Biochemist: The target is a transmembrane protein from Burkholderiales, possibly just one domain of it, with this sequence: MHTKIITLLRTTVGAAVAAAAFSGCSPKFDWRDFRSAEAPYAVLFPGKPATHTRSISLGGETVKMQMAAAEVDGVTFAVGAAEMADAAHAQAAIAAMKNTMVANIGGTVTSEKQASAAAASGGVSQQQQSIDVEAKGTRNGEALRLVGRFIAKDKRVYQLIVIGKDQHMVNDEIETFMRSFKLN

The starting minibinder is: SSSAADILRSLLDDFRRIVRRVISGDEEVEEELEYFLYALYFIARLYLPRRRRRGGGDDDDDDDEEEEIEILREFEREDEEFEEYRRRRRRRR

Co-folded model of the target and the binder:
């Protein structure tokens, strides 16, 4: 009596990953193109951004700060832009803006990277400096996180800020925002 | 998780604390303070306009929309007080 038992391993083919059914609902992070009319940048926001402009004192001069931002789950994604008197003022301003923002959330810097670039085009030198910062702080016993990028290009300054409760900060979405920023 | 009113109250408390110390002379006005106070103010404005669908009555004083509006009015008053302080300080120079 010879019985060959062929053990047919059932391959689980087509464990259907539930394909997210397209519904008429907006996603939580509804990424939208924003092209600033007042400053030479474009960026993605995780929703429809609000805009506001105010004249403020910054770096010893009065500047018009233009802000655009969206909020998701108490996390703010913001871009600010202003024009300084010259490149030296812009370069000094981004360090002060970074320090002020970190200090006023009671924050400790957890990561900082600085970069500078100089390019000549048609005999005109262009200067760009940036400060990338990550910081953590506390408000009412809750952990806050700040992810910031501060850019000086020629006489213009830009700030990219993501701030909110640490537990609501989603790294992939923060990276999407930061990577989307383009100077025109 | 925090509600919008909780977030707004926290932002107002920070803003008010700084402004009150500056006006009382406990803290000097730094050049970058206006930048920070503007950032706080603009973050708070992201909750404007907050709309709730209207039901058949406005009989609840604990309505989240009403609380948020009251906090934002307090924020506007504190911002105006700081702006007036800044104007007086510049005139004395």
């Amino acid at each position: 009596m010879h019985t060959k038992i062929i053990t047919l391993l059932r391959t689980t083919v087509g464990a259907a990953v539930a394909a997210a059914a397209f519904s008429g609902c907006s996603p939580k992070f509804d990424w939208r193109d924003f092209r600033s009319a007042e400053a030479p940048y474009a960026v993605l926001f995780p929703g429809k951004p609000a805009t506001h402009t105010r004249s403020i004192s910054l770096g010893g001069e009065t500047v018009k700060m233009q802000m655009a931002a969206a909020e998701v789950d108490g996390v703010t994604f913001a871009v600010g832009a202003a024009e300084m008197a010259d490149a030296a003022h812009a370069q000094a301003a981004i360090a002060a803006m970074k320090n002020t923002m970190v200090a006023n959330i009671g924050g400790t810097v957890t990561s900082e990277k600085q970069a500078s670039a100089a390019a000549a085009s048609g005999g005109v030198s262009q200067q760009q400096q940036s400060i990338d910062v990550e910081a953590k702080g506390t408000r009412n016993g809750e952990a806050l996180r700040l992810v910031g990028r501060f850019i000086a290009k020629d006489k213009r300054v830009y700030q990219l800020i993501v701030i909110g409760k640490d537990q609501h900060m989603v790294n992939d979405e923060i990276e999407t925002f930061m990577r989307s920023f383009k100077l025109n | 998780s925090s509600s919008a009113a909780d977030i707004l109250r926290s932002l107002l408390d920070d803003f008010r604390r700084i402004v009150r110390r500056v006006i009382s002379g406990d803290e000097e006005v730094e050049e970058e303070l206006e930048y920070f106070l503007y950032a706080l103010y603009f973050i708070a404005r992201l909750y404007l306009p907050r709309r709730r669908r209207r039901g058949g009555g406005d009989d609840d004083d604990d309505d989240d929309e009403e609380e948020e509006i009251e906090i934002l009015r307090e924020f506007e008053r504190e911002d105006e007080e700081f702006e007036e302080y800044r104007r007086r300080r510049r005139r004395r120079r």

Structural biologist: Nothing here is measured in a lab: the structures and the effect of each change are computer predictions.

Biochemist: The first trial is S3E. The binder's Ser3, in helix 1, has no lasting contact with the target. What does glutamate do there?

Structural biologist: It brings a large predicted loss, and the binder can no longer be placed with confidence. The contacts don't explain why. The starting design remains our template, the best so far, on which each change is made.

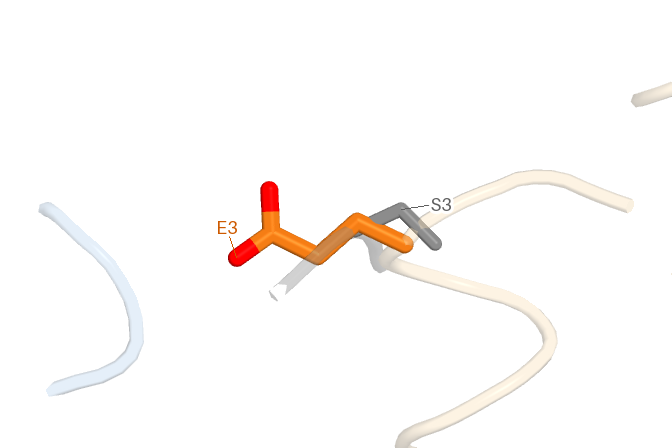
S3E overlaid on the earlier pose, with no target residue near enough to draw; close-ups show the old side chain in gray, the new one in orange and target residues in blue. Dashes in these pictures mark polar contacts in a single prediction; a bond that most other predictions lack is treated as absent in the text.

Biochemist: In helix 2, the binder's Tyr41 rests against the target's Arg54. How does Y41F fare?

Structural biologist: The prediction is essentially unchanged, so we keep tyrosine. Phenylalanine lies against Arg54 too, which suggests the hydroxyl is dispensable. Elsewhere, a salt bridge from the binder's Arg50 to the target's Glu71 disappears without apparent cost.

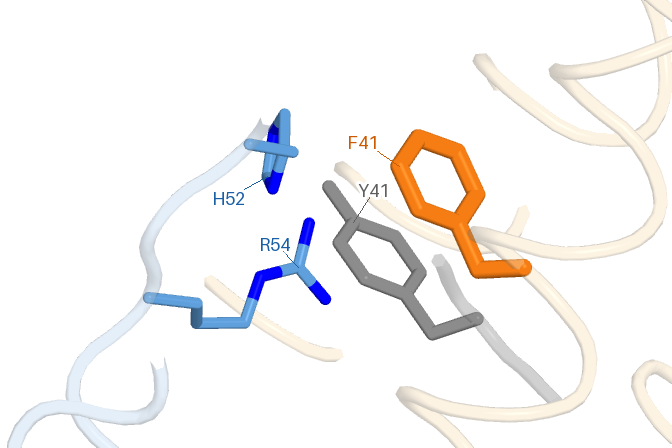
Y41F with the target's His52 and Arg54.

Biochemist: What about S2D? The binder's Ser2 only grazes the target's Glu142 and Lys165.

Structural biologist: That is predicted to destabilize the complex greatly, and we discard it. No reliable pose emerges. Aspartate might be repelled by Glu142, but it could equally pair with Lys165, so the cause is unclear.

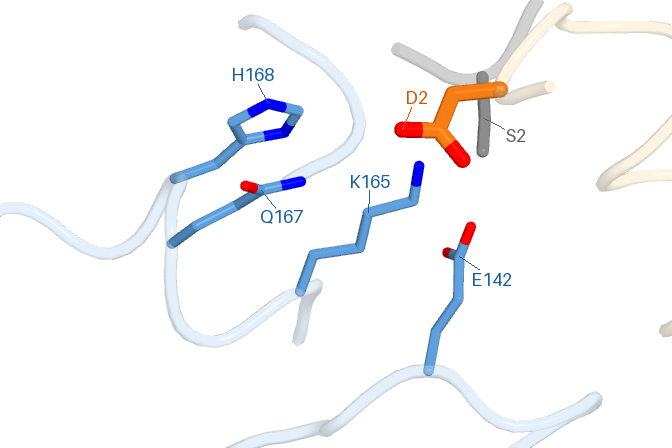
S2D overlaid on the earlier pose, with the target's Glu142, Lys165, Gln167 and His168.

Biochemist: Now Y35L, in helix 2. The binder's Tyr35 nestles among the target's Ile56, Leu58, Met65, Met97, Thr100 and Met101, and hydrogen-bonds to its Gln159.

Structural biologist: The predicted loss is large, and tyrosine stays. The binder's placement becomes too uncertain to read contacts from. Leucine suits greasy surroundings, but it is probably too short to fill this pocket, and it has no hydroxyl to offer Gln159.

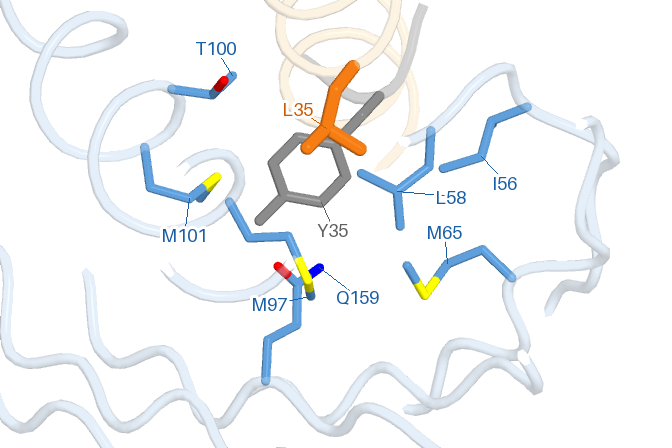
Y35L with the target's Ile56, Leu58, Met65, Met97, Thr100, Met101 and Gln159.

Biochemist: One turn along, the binder's Ala39 touches the target's Met101. What happens with A39Q?

Structural biologist: We get a predicted gain, and this becomes the template. Gln39 keeps the Met101 contact, reaches the target's Met67 and hydrogen-bonds to its Gln159, although the binder's Glu31 loses a hydrogen bond to the backbone of the target's Gly60. Alanine apparently leaves room that glutamine can use, laying its methylene groups against the methionines while its amide finds a polar partner.

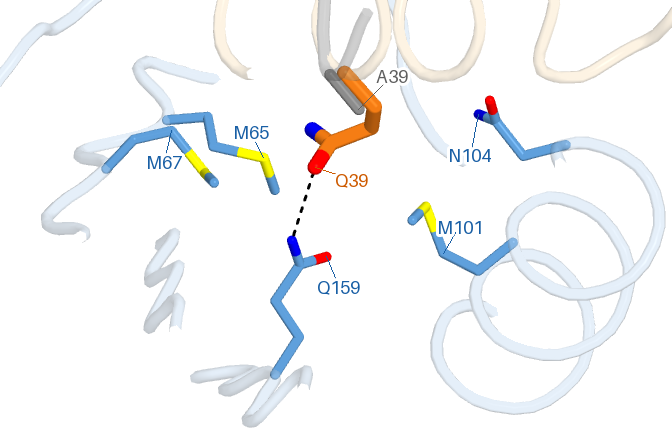
A39Q with the target's Met65, Met67, Met101, Asn104 and Gln159.

Biochemist: In helix 3, the binder's Asp79 forms a salt bridge with the target's Arg54. What does D79K do?

Structural biologist: It is predicted to destabilize the complex severely, so Asp79 stays. Lysine puts a positive charge beside Arg54, and exchanging attraction for repulsion is the likely cause. A few contacts form elsewhere, but the binder's Tyr41 comes off Arg54, and its Tyr38 loses a hydrogen bond to the backbone of the target's Thr53.

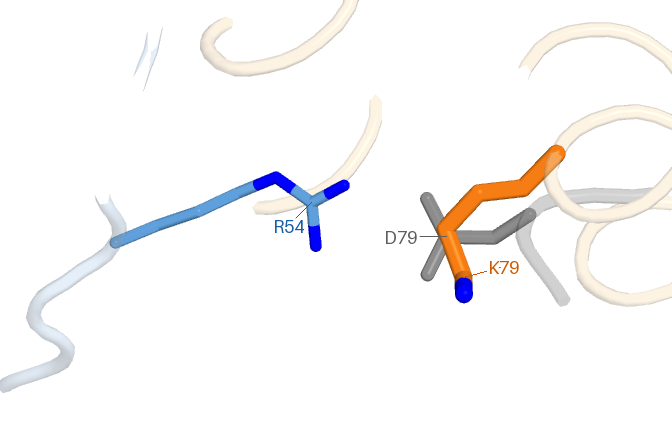
D79K with the target's Arg54.

Biochemist: Farther along that helix, the binder's Arg90 just brushes the target's Thr62. And with R90Y?

Structural biologist: The prediction hardly moves, and the template stands. Tyrosine only skims the target's Ser57. Neither side chain seems close enough to contribute much.

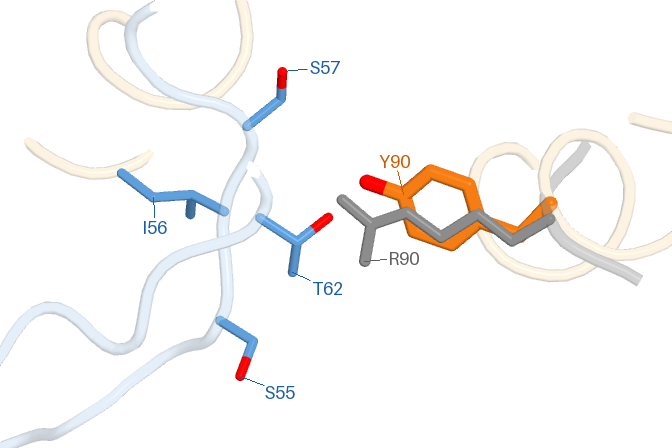
R90Y with the target's Ser55, Ile56, Ser57 and Thr62.

Biochemist: Back to the binder's Asp79 and its salt bridge with the target's Arg54. How does D79E compare?

Structural biologist: It gives a predicted loss, though a smaller one than lysine, and we keep aspartate. Glu79 still forms the salt bridge and also lies against Arg54, yet the binder's Tyr38 again loses its hydrogen bond to the target's Thr53 backbone. I infer that length matters as well as charge: the extra methylene may nudge this target strand out of its best fit.

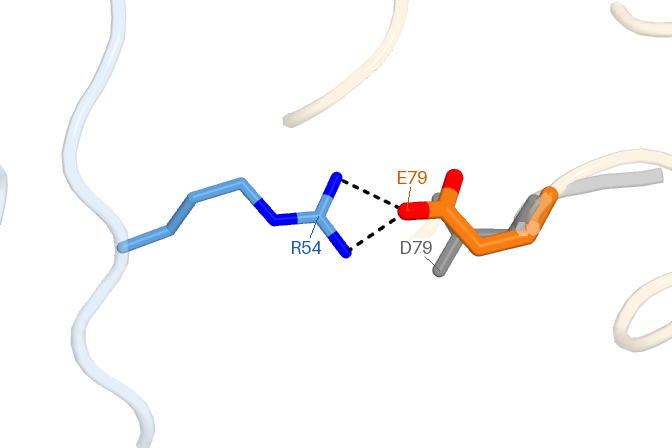
D79E with the target's Arg54.

Biochemist: The next trial is S3E on the template carrying Gln39, where the binder's Ser3 lightly touches the target's Lys165.

Structural biologist: Here it is predicted to stabilize the complex, and it joins A39Q in the template. Glu3 lies against Lys165 and forms a salt bridge with it, a plausible source of the gain. The same change gave a large predicted loss on the starting design, and the two backgrounds differ only at position 39. Perhaps Gln39 settles the binder so that glutamate can reach its partner.

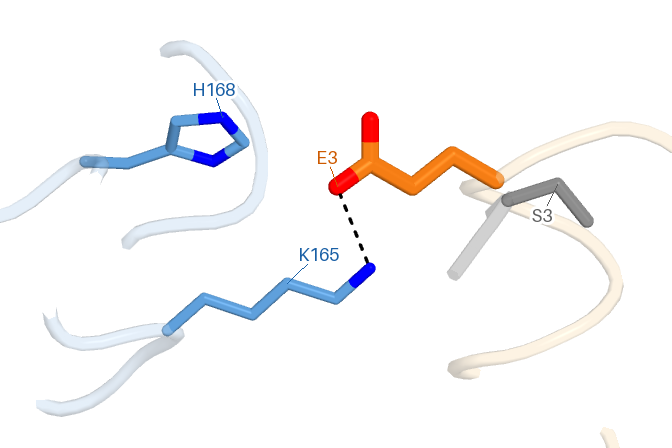
S3E with the target's Lys165 and His168.

Biochemist: The binder's Glu31, in the loop before helix 2, makes a glancing contact with the target's Thr100. Does E31D matter?

Structural biologist: It is neutral in the prediction, so we retain Glu31. The shorter aspartate has no persistent contact with the target, and the one it gives up was probably worth little.

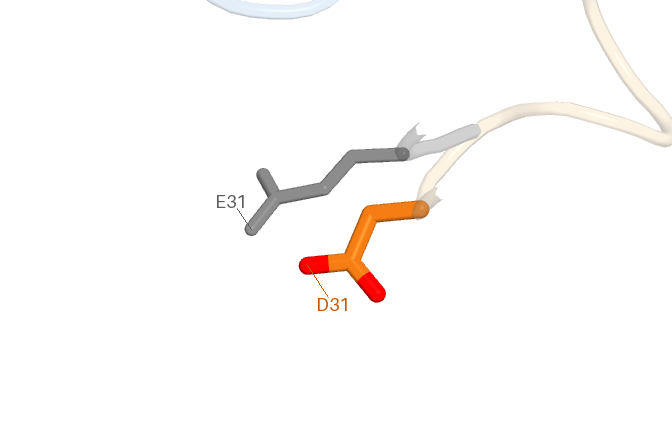
E31D, with no target residue near enough to draw.

Biochemist: At the far end of helix 2, the binder's Arg50 has a salt bridge to the target's Glu71. What comes of R50E?

Structural biologist: There is no real predicted difference, and the template stays as it is. Glu50 makes no steady contact with the target. It can presumably turn away into solvent, and the original salt bridge seems to add little.

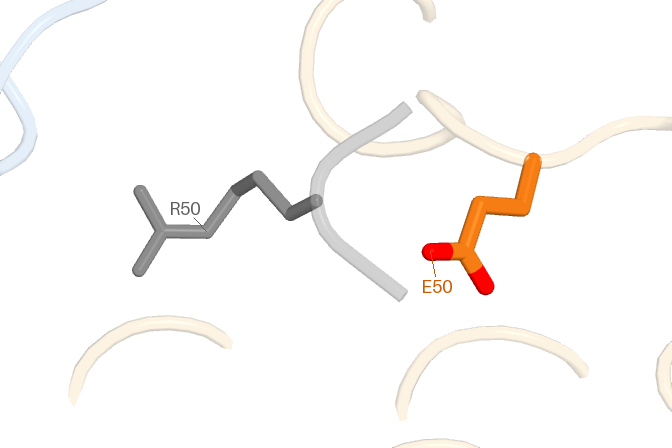
R50E with the old binder overlaid on the new pose and no target residue near enough to draw.

Biochemist: What about Y35I? The binder's Tyr35 still occupies its hydrophobic pocket, hydrogen-bonded to the target's Gln159.

Structural biologist: A large predicted loss follows, so tyrosine remains. Isoleucine touches only the target's Leu58 and Thr100, leaving the methionines and Gln159 behind. Nearby contacts shift too: the binder's Glu31 replaces its Glu32 against the target's Leu58 and Gly59, and its Glu34 leaves the target's Ile56. A short, branched side chain probably cannot reach deep enough to anchor the helix.

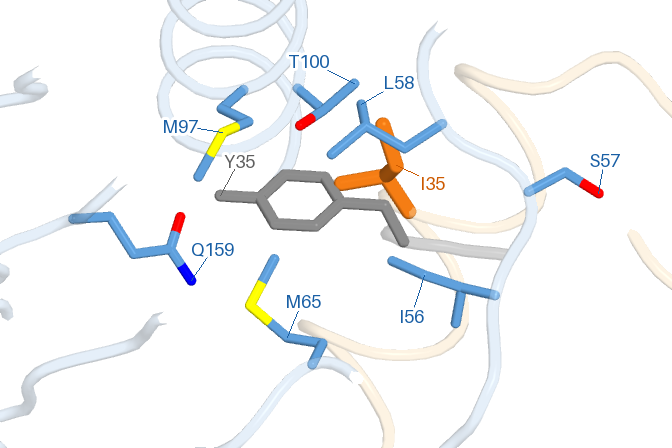
Y35I with the target's Ile56, Ser57, Leu58, Met65, Met97, Thr100 and Gln159.

Biochemist: The binder's Leu46, also in helix 2, sits against the target's Ala69, Glu71 and Thr76. How does L46Y turn out?

Structural biologist: The complex is predicted to be much less stable, and we keep leucine. Tyr46 abandons all three partners for the target's Ala50, and the binder's Tyr47 loses touch with Glu71. Helix 1 gains backbone hydrogen bonds, but its Glu3 now approaches the like charge of the target's Glu142. The ring is probably too bulky for leucine's niche and shifts the binder.

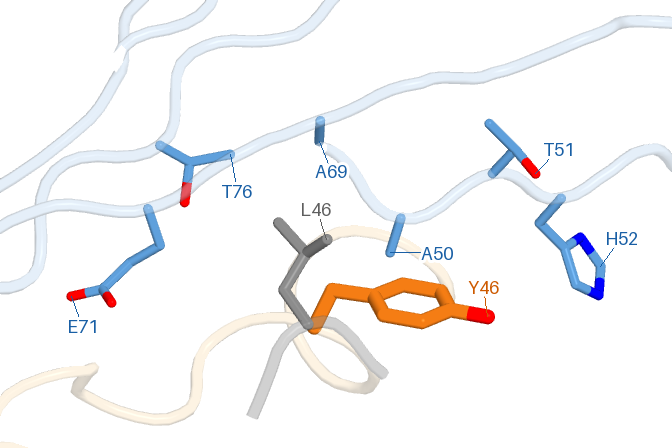
L46Y with the target's Ala50, Thr51, His52, Ala69, Glu71 and Thr76.

Biochemist: And Y35M, replacing the binder tyrosine that spans the target's pocket from Ile56 and Leu58 to Met101 and Gln159?

Structural biologist: The predictions show a large loss, leaving the template unchanged. Methionine reaches the target's Ile56, Met65, Met97 and Thr100, but misses Leu58, Met101 and Gln159, and the binder's Glu34 again leaves Ile56. Like leucine and isoleucine, it lacks both the ring and the hydroxyl, so we cannot tell which matters more. Hydrophobicity alone appears insufficient.

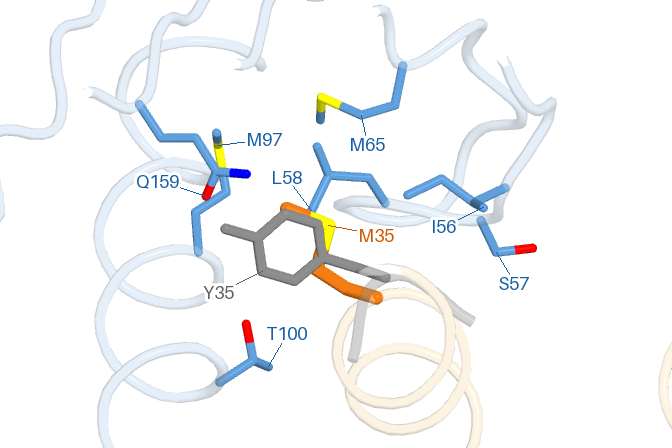
Y35M with the target's Ile56, Ser57, Leu58, Met65, Met97, Thr100 and Gln159.

Biochemist: What does R50T do, given the binder's Arg50 pairing with the target's Glu71?

Structural biologist: Predicted stability is about level, and Arg50 stays. Threonine has no lasting target contact, and a salt bridge between the binder's Glu83 and the target's Arg54 also drops out. As with glutamate at position 50, the result suggests that the Glu71 pairing is optional.

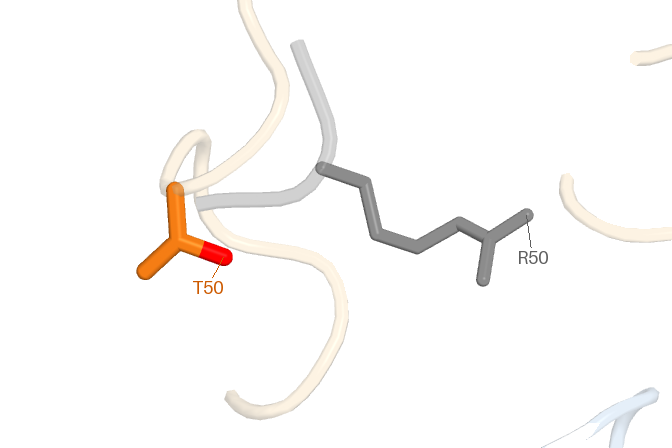
R50T with the old binder overlaid on the new pose and no target residue near enough to draw.

Biochemist: Which design comes out best overall?

Structural biologist: The one carrying A39Q and S3E, which has a confidently modelled interface and a large predicted gain over the start. Its sequence is: SSEAADILRSLLDDFRRIVRRVISGDEEVEEELEYFLYQLYFIARLYLPRRRRRGGGDDDDDDDEEEEIEILREFEREDEEFEEYRRRRRRRR

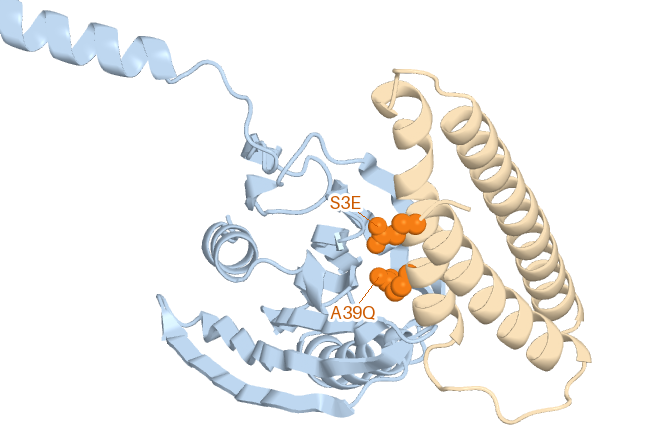
The whole final complex, with the target in pale blue, the binder in pale orange and the changed side chains, Glu3 and Gln39, as orange spheres.

Biochemist: So what does this target want from a binder?

Structural biologist: The predictions favor an interface built on the binder's helix 2. Position 35 wants tyrosine, filling the methionine-rich pocket and hydrogen-bonding to the target's Gln159. Position 39 favors glutamine over alanine, reaching that same Gln159, and position 46 favors compact leucine. Position 41 accepts tyrosine or phenylalanine. The binder's Phe36, Tyr38 and Phe42 also make broad contact, though no trial tests them.

On the flanking helices, the predictions favor acids facing the target's basic residues: the short aspartate at 79 for Arg54, and glutamate at 3 for Lys165, provided Gln39 is present. Binder positions 31, 50 and 90 tolerate the changes tried, so even a modelled salt bridge may count for little.

The changes predicted to be worth avoiding are leucine, isoleucine or methionine at 35, a bulky tyrosine at 46, a positive charge or the longer acid at 79, and aspartate at 2, at least on the starting design.